The target is an ImmA/IrrE family metallo-endopeptidase from Eubacteriales.

Target sequence: MHQQIRQKVLKLIKKYNTSDPDKLADFLNIKIVEWDLGNQAGSYRLLKRKKVIFLNSKLSFHQRKIVLAHELGHALLHPTTNCYFIQNKTLLCSSKIEKEANIFACELLINDELLGEYIGKSINEIAAAEYLPAELLKLKLNGQKPFYF

Starting nanobody, numbered sequentially along the chain: QVQLVETGGGLVQAGGSLRLSCAASGRTFSKFPMAWFRQAPGTEREFVALITRRGRATYADSVKGRFVISRDNDKNMAYLQMNSLKSEDTAIYYCGAIIITGIIENVEDVKPDYWGQGTQVTVSS

A model of the two together, with the target as the first chain:
Amino acid sequence: MHQQIRQKVLKLIKKYNTSDPDKLADFLNIKIVEWDLGNQAGSYRLLKRKKVIFLNSKLSFHQRKIVLAHELGHALLHPTTNCYFIQNKTLLCSSKIEKEANIFACELLINDELLGEYIGKSINEIAAAEYLPAELLKLKLNGQKPFYF
Amino acid sequence: QVQLVETGGGLVQAGGSLRLSCAASGRTFSKFPMAWFRQAPGTEREFVALITRRGRATYADSVKGRFVISRDNDKNMAYLQMNSLKSEDTAIYYCGAIIITGIIENVEDVKPDYWGQGTQVTVSS
Repeated sequence: MHQQIRQKVLKLIKKYNTSDPDKLADFLNIKIVEWDLGNQAGSYRLLKRKKVIFLNSKLSFHQRKIVLAHELGHALLHPTTNCYFIQNKTLLCSSKIEKEANIFACELLINDELLGEYIGKSINEIAAAEYLPAELLKLKLNGQKPFYF
Repeated sequence: QVQLVETGGGLVQAGGSLRLSCAASGRTFSKFPMAWFRQAPGTEREFVALITRRGRATYADSVKGRFVISRDNDKNMAYLQMNSLKSEDTAIYYCGAIIITGIIENVEDVKPDYWGQGTQVTVSS
């Protein structure tokens, strides 16, 4: 489950030699539309066989990256499912589909090379330094197997 | 695959200095955080120091201020400069390379995936 999504993300990064969600969307022929979505952060839709990600134009620079990674998770893990449930929060855990998209986002944005620089640092320290929600880092930690020395 | 070889151990007077070297063979040394551990007779192997890929260093409290870890990624070398040595620093010193697979909040929970053979450091009074 989490490990299966992680392996898909690692293969994706290797195939396109990037973890940048904007570059990945471009390589995967996924259109990004930025629009005032009111209280929604973003959504993913399949429109006439075209994958489209809508992002709220009001997102901060860092929020946009997180929401885009989440919606990219929908585009790749749930390509035919309607995913309209994104709220004004960067992480939603209201369903299995949303949880899987959040796992995709955490694995894409929080890679092992980055974590190697933060050995011995707390989740809150990493979150502050990298401008990531602590909840995204908690998903990364909870998806790990028991740590081996 | 990585092979690690420690050098620079030996006998030294208390208050003296030694510099340990860890030579790595293999194509990806620069991808690993590197650490030094030590083991005195009758004890478990204990953490001494760690250096990340980009050079961020962390030390055990017992050696902080006396030991300096460093690396040269071009030469595939890691180093441990040991100053103001004490008799309790007597141990076999091991270098290790770490494969990161997740978040490690406590540096002393680190377990290297590759180890060297070790080099003996003996501090005489």

Nothing here is measured: every structure and every effect on binding is a computed prediction.

## Round 1

Would binding suffer if the binder changed isoleucine 104 to arginine, glutamate 105 to tyrosine and lysine 111 to threonine?

Prediction: Yes, severely, so the starting design stays.

In CDR3, Ile104 originally rests against the target's Ile119 and shares a backbone hydrogen bond with Gly120. Glu105 touches the target's Ser122 and hydrogen-bonds to the Ile123 backbone, while Lys111 has no steady partner. The variant has no reliable pose, so its contacts are unknown.

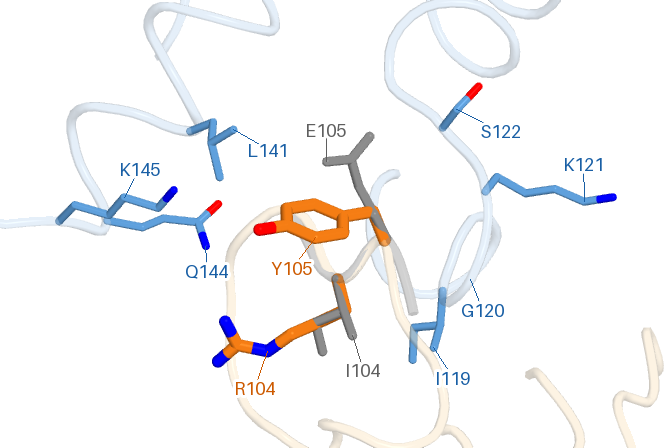
Arg104 and Tyr105 near the target's Ile119 to Ser122, with old side chains gray, new ones orange and target residues blue. The close-ups each come from a single predicted structure, whose polar contacts are dashed; a bond that most other predictions lack is treated as absent in the text.

## Round 2

Does the binder do better with arginine 56 to tyrosine, isoleucine 103 to serine and asparagine 106 to glutamate?

Prediction: No, it binds far worse, and the changes are dropped.

No dependable pose emerges. Arg56 in CDR2 had hydrogen-bonded to the target's Glu117 backbone, and Asn106 only grazed Gly120. Ile103 had nestled among the target's Leu115, Leu137, Lys140 and Leu141, a greasy patch that small, polar serine probably fills poorly.

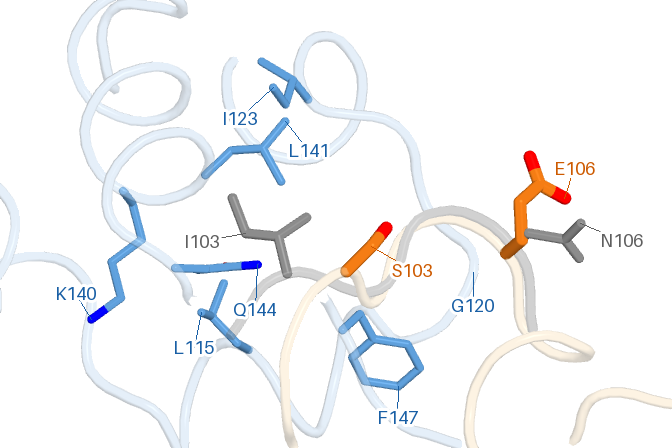
Ser103 and Glu106 laid onto the earlier pose, near the target's Leu115, Gly120 and Leu141.

## Round 3

Is it favourable to change leucine 50 to tryptophan, glutamate 105 to serine and lysine 111 to leucine?

Prediction: No, highly unfavourable, and the starting design stands.

The model cannot place this variant with confidence. Leu50 in CDR2 had leaned on the target's Ile119, where tryptophan may be too bulky. Serine may also be too short to replace Glu105's bond to the target backbone.

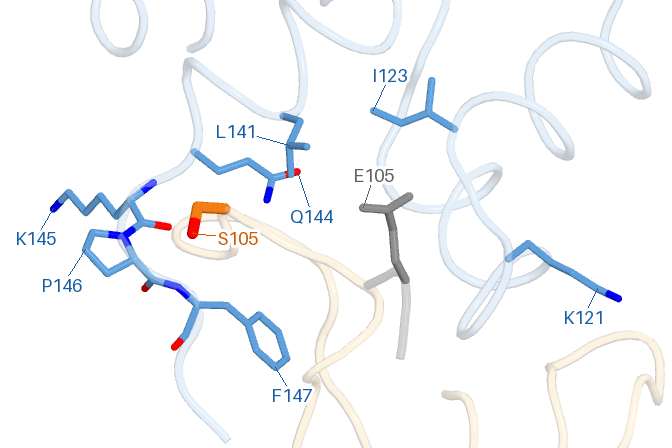
Ser105 laid onto the earlier pose, near the target's Lys121 and Ile123.

## Round 4

Is binding better or worse with arginine 56 to valine, isoleucine 103 to methionine and isoleucine 104 to serine?

Prediction: Much worse, so nothing is kept.

All three positions had touched the target, and no trustworthy pose remains. Methionine is hydrophobic but shaped differently from isoleucine, while serine offers little to cover the target's Ile119. Their separate effects are unknown.

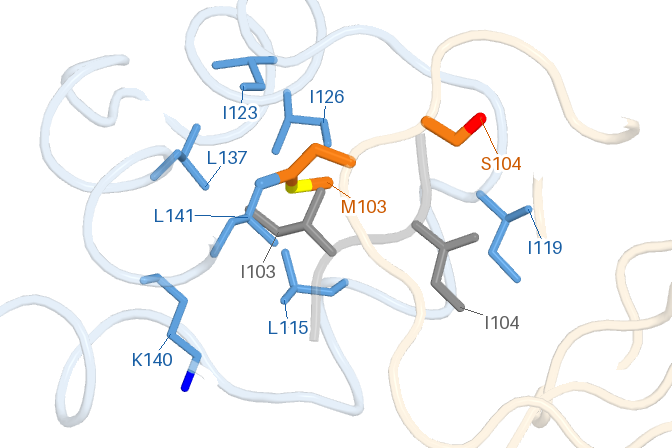
Met103 and Ser104 near the target's Leu115, Ile119 and Leu137.

## Round 5

Do arginine 56 to proline, isoleucine 104 to phenylalanine and glutamate 108 to glutamine give the target a stronger partner?

Prediction: No, an equivalent one, and the starting design stays.

Pro56 loses the hydrogen bond to the target's Glu117. Phe104 gives up contact with the target's Ile119 but keeps the Gly120 backbone bond, and position 108 remains unengaged. The binder's Ile100 also loses contacts, perhaps offset by Arg53 forming a salt bridge with the target's Glu117 and Ile98 reaching Ile119.

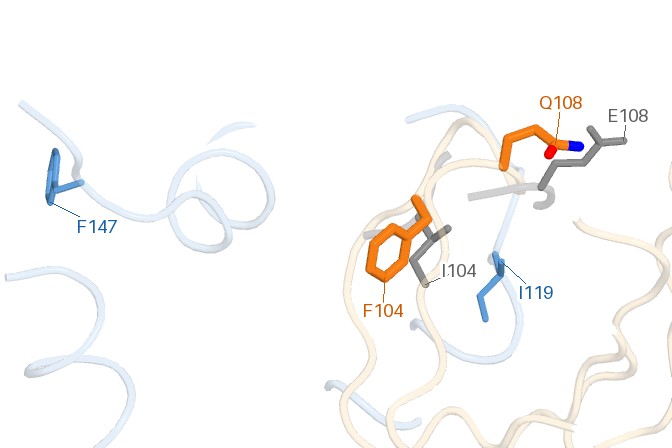
Phe104 and Gln108, with the target's Ile119 and Phe147.

## Round 6

Would proline 33 to leucine and glycine 102 to aspartate hurt binding?

Prediction: Yes, binding suffers, and both are discarded.

Leu33 in CDR1 keeps proline's contact with the target's Ile119 and adds Gly116, while Asp102 only brushes Leu115 and Leu141. However, the pose shifts, and the binder's Leu50 leaves Ile119. A larger residue at 33, or a charge beside leucines, may be responsible.

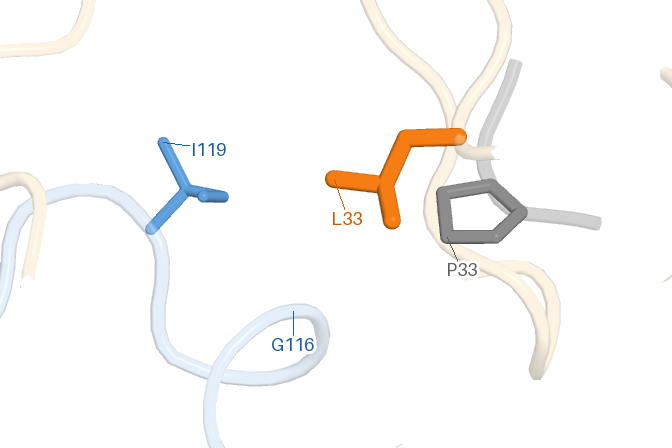
Leu33 beside the target's Gly116 and Ile119.

## Round 7

Do leucine 50 to phenylalanine, threonine 52 to tyrosine and valine 107 to threonine improve binding?

Prediction: No, it falls sharply, so none carries forward.

Phe50 still meets the target's Ile119, and position 107 stays peripheral. In CDR2, Tyr52 trades threonine's hydrogen bond to the target's Glu117 for one to the Ile119 backbone. That lost bond may matter, though with several contacts gained, the size of the drop is unexplained.

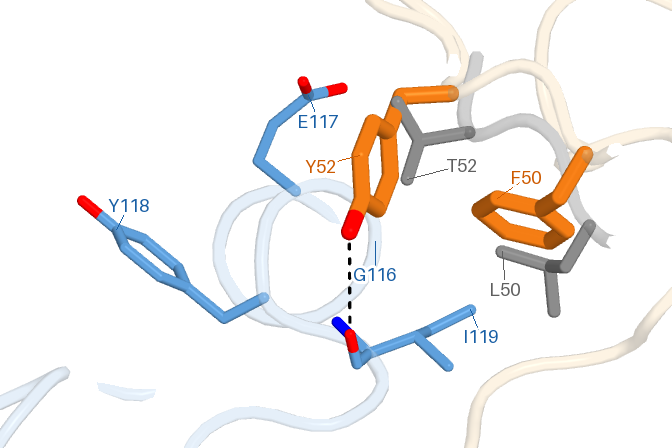
Phe50 and Tyr52 near the target's Glu117 and Ile119.

## Round 8

Are isoleucine 99 to leucine, isoleucine 100 to glycine and valine 110 to isoleucine favourable?

Prediction: They are neutral, and the starting design remains.

Ile100 had touched the target's Asp112, Leu115, Gly116 and Ile119, whereas glycine just skims Asp112. Position 99 has no steady partner either way. The binder's Ile110 and Ile98 now settle against Ile119, possibly compensating, so a large side chain at 100 seems dispensable.

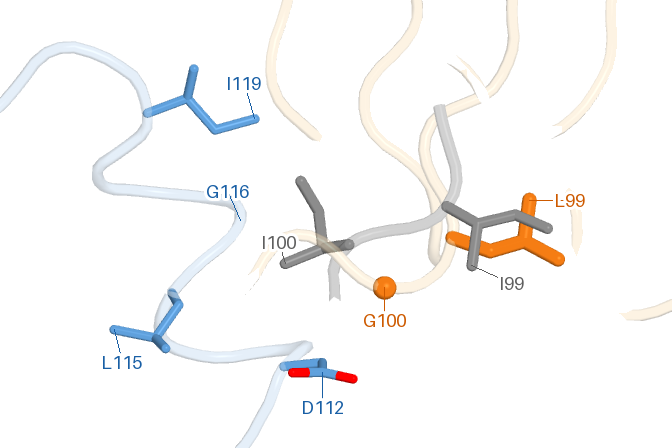
Leu99 and Gly100 near the target's Asp112, Leu115 and Ile119.

## Round 9

Does the binder hold on better or worse with glutamate 108 to arginine and aspartate 109 to tyrosine?

Prediction: Neither, it is about the same, and the changes are left behind.

These CDR3 positions have no steady target contact before or after, which probably explains why even a charge reversal goes unnoticed.

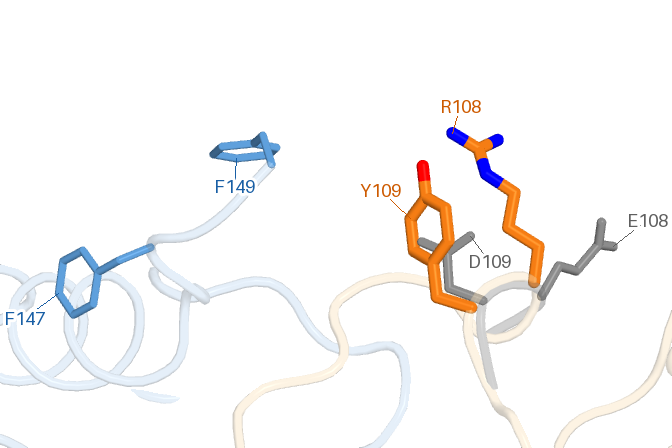
Arg108 and Tyr109, with the target's Phe147 and Phe149.

## Round 10

Do proline 33 to phenylalanine, glycine 102 to serine and aspartate 109 to asparagine make a stronger partner?

Prediction: No, a much weaker one, so the starting design stays.

No convincing pose is found. Positions 102 and 109 had little or no contact, so suspicion falls on Phe33, whose ring may not fit where proline met the target's Ile119.

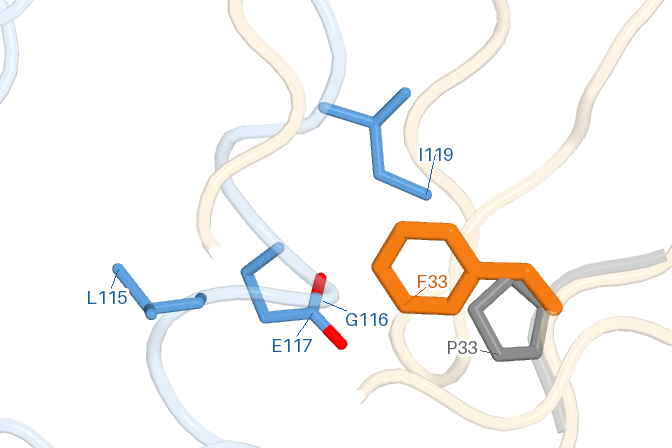
Phe33 laid onto the earlier pose, near the target's Gly116 and Ile119.

## Round 11

Would binding suffer with isoleucine 99 to arginine and isoleucine 100 to proline?

Prediction: No, it improves, and this becomes the best design so far.

Arg99 has no steady partner, while Pro100 keeps just the contacts with the target's Leu115 and Gly116. Elsewhere, the binder's Pro33 reaches Gly116, Arg54 forms a salt bridge with Glu113, and Arg56 meets Lys121, although Ile103 loses Leu115 and a backbone bond to Gln144. Proline may stiffen CDR3 in a useful shape, but neither change is tested alone.

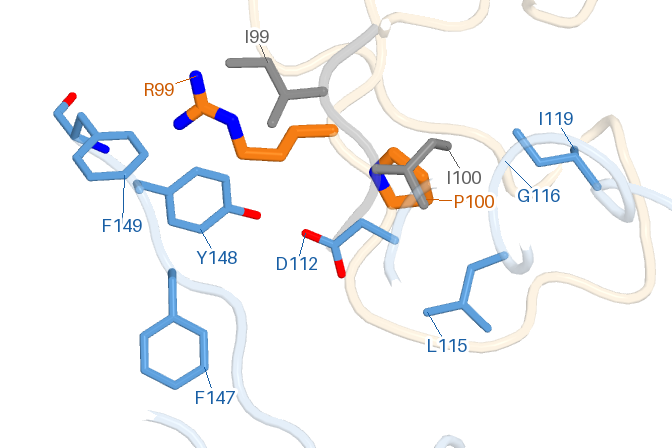
Arg99 and Pro100 near the target's Leu115 and Gly116.

## Round 12

Do threonine 58 to glutamate and glutamate 105 to serine help this new design bind?

Prediction: No, it binds worse, so the round 11 design stays.

Position 58 in CDR2 goes from no steady contact to grazing the target's Ile119 and Lys121. Ser105 hydrogen-bonds to the target's Lys121 backbone but loses glutamate's hold on Ser122 and Ile123, plausibly because it is shorter.

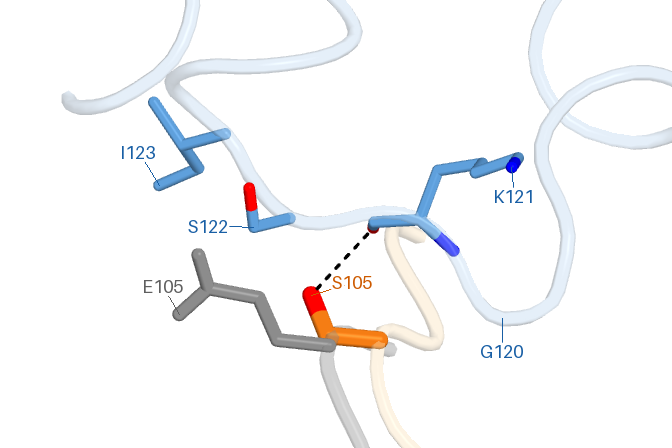
Ser105 beside the target's Lys121, Ser122 and Ile123.

## Round 13

Is pairing threonine 52 to tyrosine with glutamate 105 to serine favourable?

Prediction: No, strongly unfavourable, and both are dropped.

The variant has no reliable pose. It replaces two side chains that hydrogen-bonded to the target, at Glu117 and Ile123, and losing both anchors may be too much.

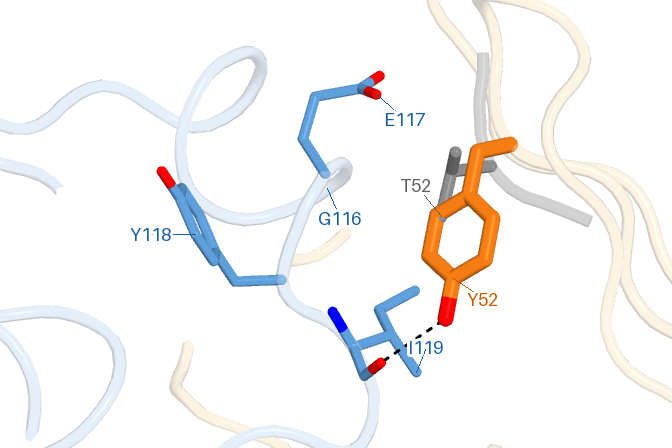
Tyr52 near the target's Glu117 and Ile119.

## Round 14

Is binding better or worse with threonine 58 to glutamate, isoleucine 98 to valine and glycine 102 to phenylalanine?

Prediction: Better, and all three join the best design so far.

Gly102 had only brushed the target's Leu115 and Lys140, whereas Phe102 lays its ring against Asn142. Glu58 sits lightly by the target's Lys121, an opposite charge, and Val98 grazes Ile119 as isoleucine did. The ring's added surface is a plausible cause, though the credit cannot be divided.

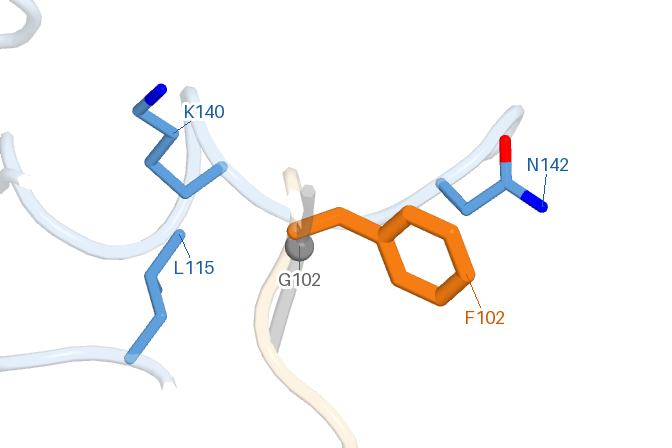
Phe102 with the target's Leu115, Lys140 and Asn142.

## Round 15

Do threonine 52 to arginine, valine 98 to threonine and isoleucine 104 to threonine make a stronger partner?

Prediction: No, a far weaker one, so the round 14 design stays.

No dependable pose results. Arginine might seem a match for the target's Glu117, but like tyrosine it may be too large to replace Thr52. The two threonines also bring polar groups to positions beside the target's hydrophobic Ile119.

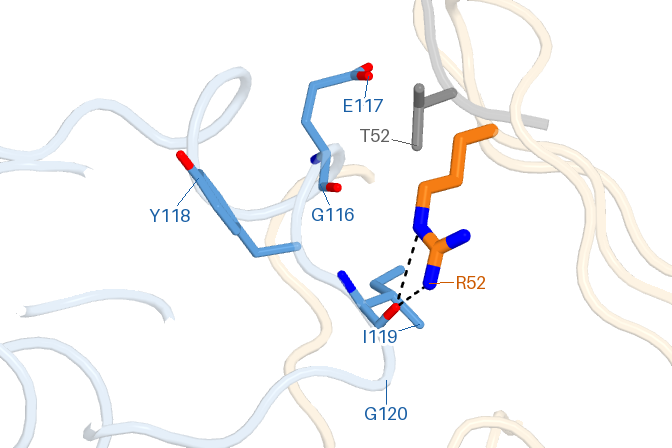
Arg52 near the target's Glu117 and Ile119.

## Round 16

Would proline 33 to arginine and arginine 56 to lysine harm binding?

Prediction: Yes, badly, and neither is kept.

The pose shifts. Arg33 hydrogen-bonds to the target's Tyr118 backbone but leaves Ile119. Lys56 touches Ile119 yet loses arginine's bonds to the Glu117 and Ile119 backbones. Since proline at 56 was tolerated in round 5, crowding at 33 seems the likelier cause.

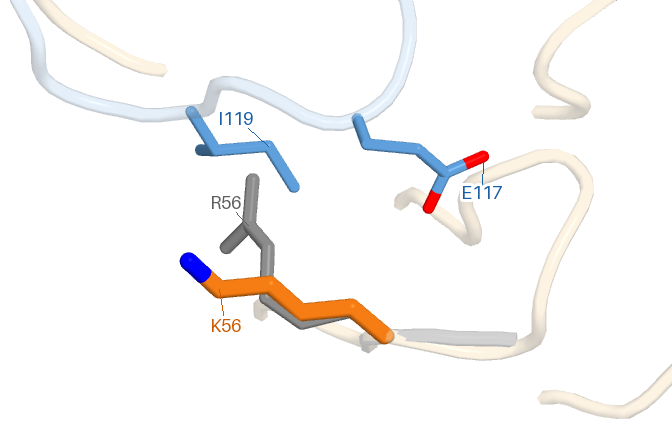
Lys56 near the target's Glu117 and Ile119, with the old binder laid onto the new pose.

## Round 17

Do glutamate 58 to histidine and glutamate 105 to tyrosine improve binding?

Prediction: No, it drops steeply, and both are discarded.

His58 only skims the target's Ile119. Tyr105 still touches Ser122 but loses Lys121 and the Ile123 backbone bond, and the binder's Phe102 leaves Asn142. Removing two negative charges near the target's Lys121 may add to the cost.

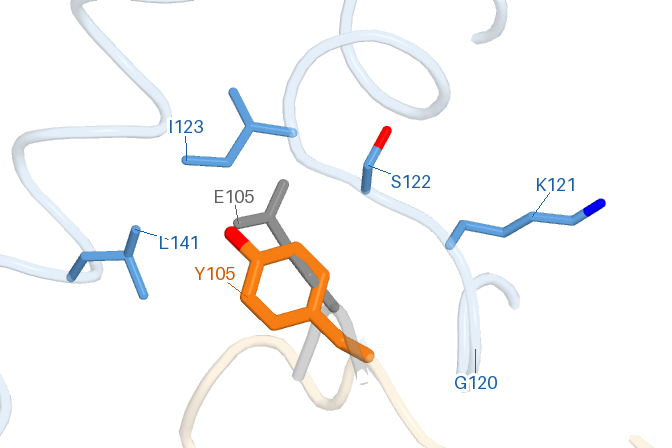
Tyr105 beside the target's Lys121, Ser122 and Ile123.

## What the target wants

The best design overall comes from round 14 and carries Glu58, Val98, Arg99, Pro100 and Phe102. It has a confidently modelled interface and is predicted to bind far better than the start.

Final sequence: QVQLVETGGGLVQAGGSLRLSCAASGRTFSKFPMAWFRQAPGTEREFVALITRRGRAEYADSVKGRFVISRDNDKNMAYLQMNSLKSEDTAIYYCGAVRPTFIIENVEDVKPDYWGQGTQVTVSS

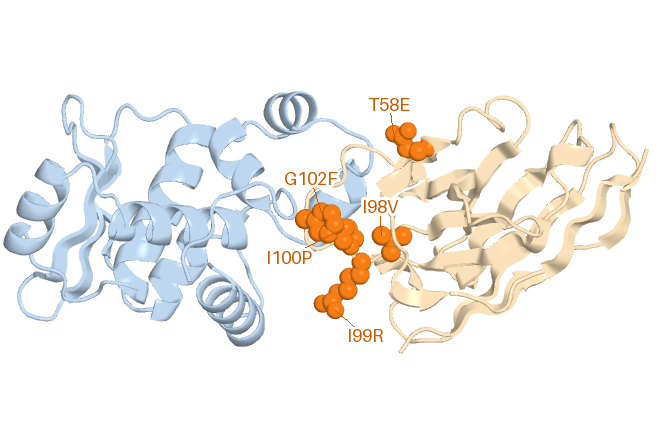
The final complex, with the target pale blue, the binder pale orange and side chains that differ from the start as orange spheres.

Most changes came in groups, so advice on single positions is inference. The predictions favor a hydrophobic core on the binder: Pro33, Leu50 and Ile104 around the target's Ile119, and Ile103 among its Ile123, Ile126, Leu137, Lys140 and Leu141. Beside these, they favor compact Pro100 against the target's Leu115 and Gly116, and aromatic Phe102 against Asn142.

Polar anchors complete the modelled interface. The binder's small Thr52 hydrogen-bonds to the target's Glu117, the Arg53 and Arg54 backbones also hold Glu117, and Arg53 pairs with Glu113. The binder's Arg56 and Glu105 both reach the target's backbone, with Glu105 looking the harder to replace.

The predictions argue against larger side chains at binder positions 33, 50 and 52, polar ones at 103 and 104, and serine or tyrosine at 105. Positions 108 and 109 appear to tolerate change without offering a gain.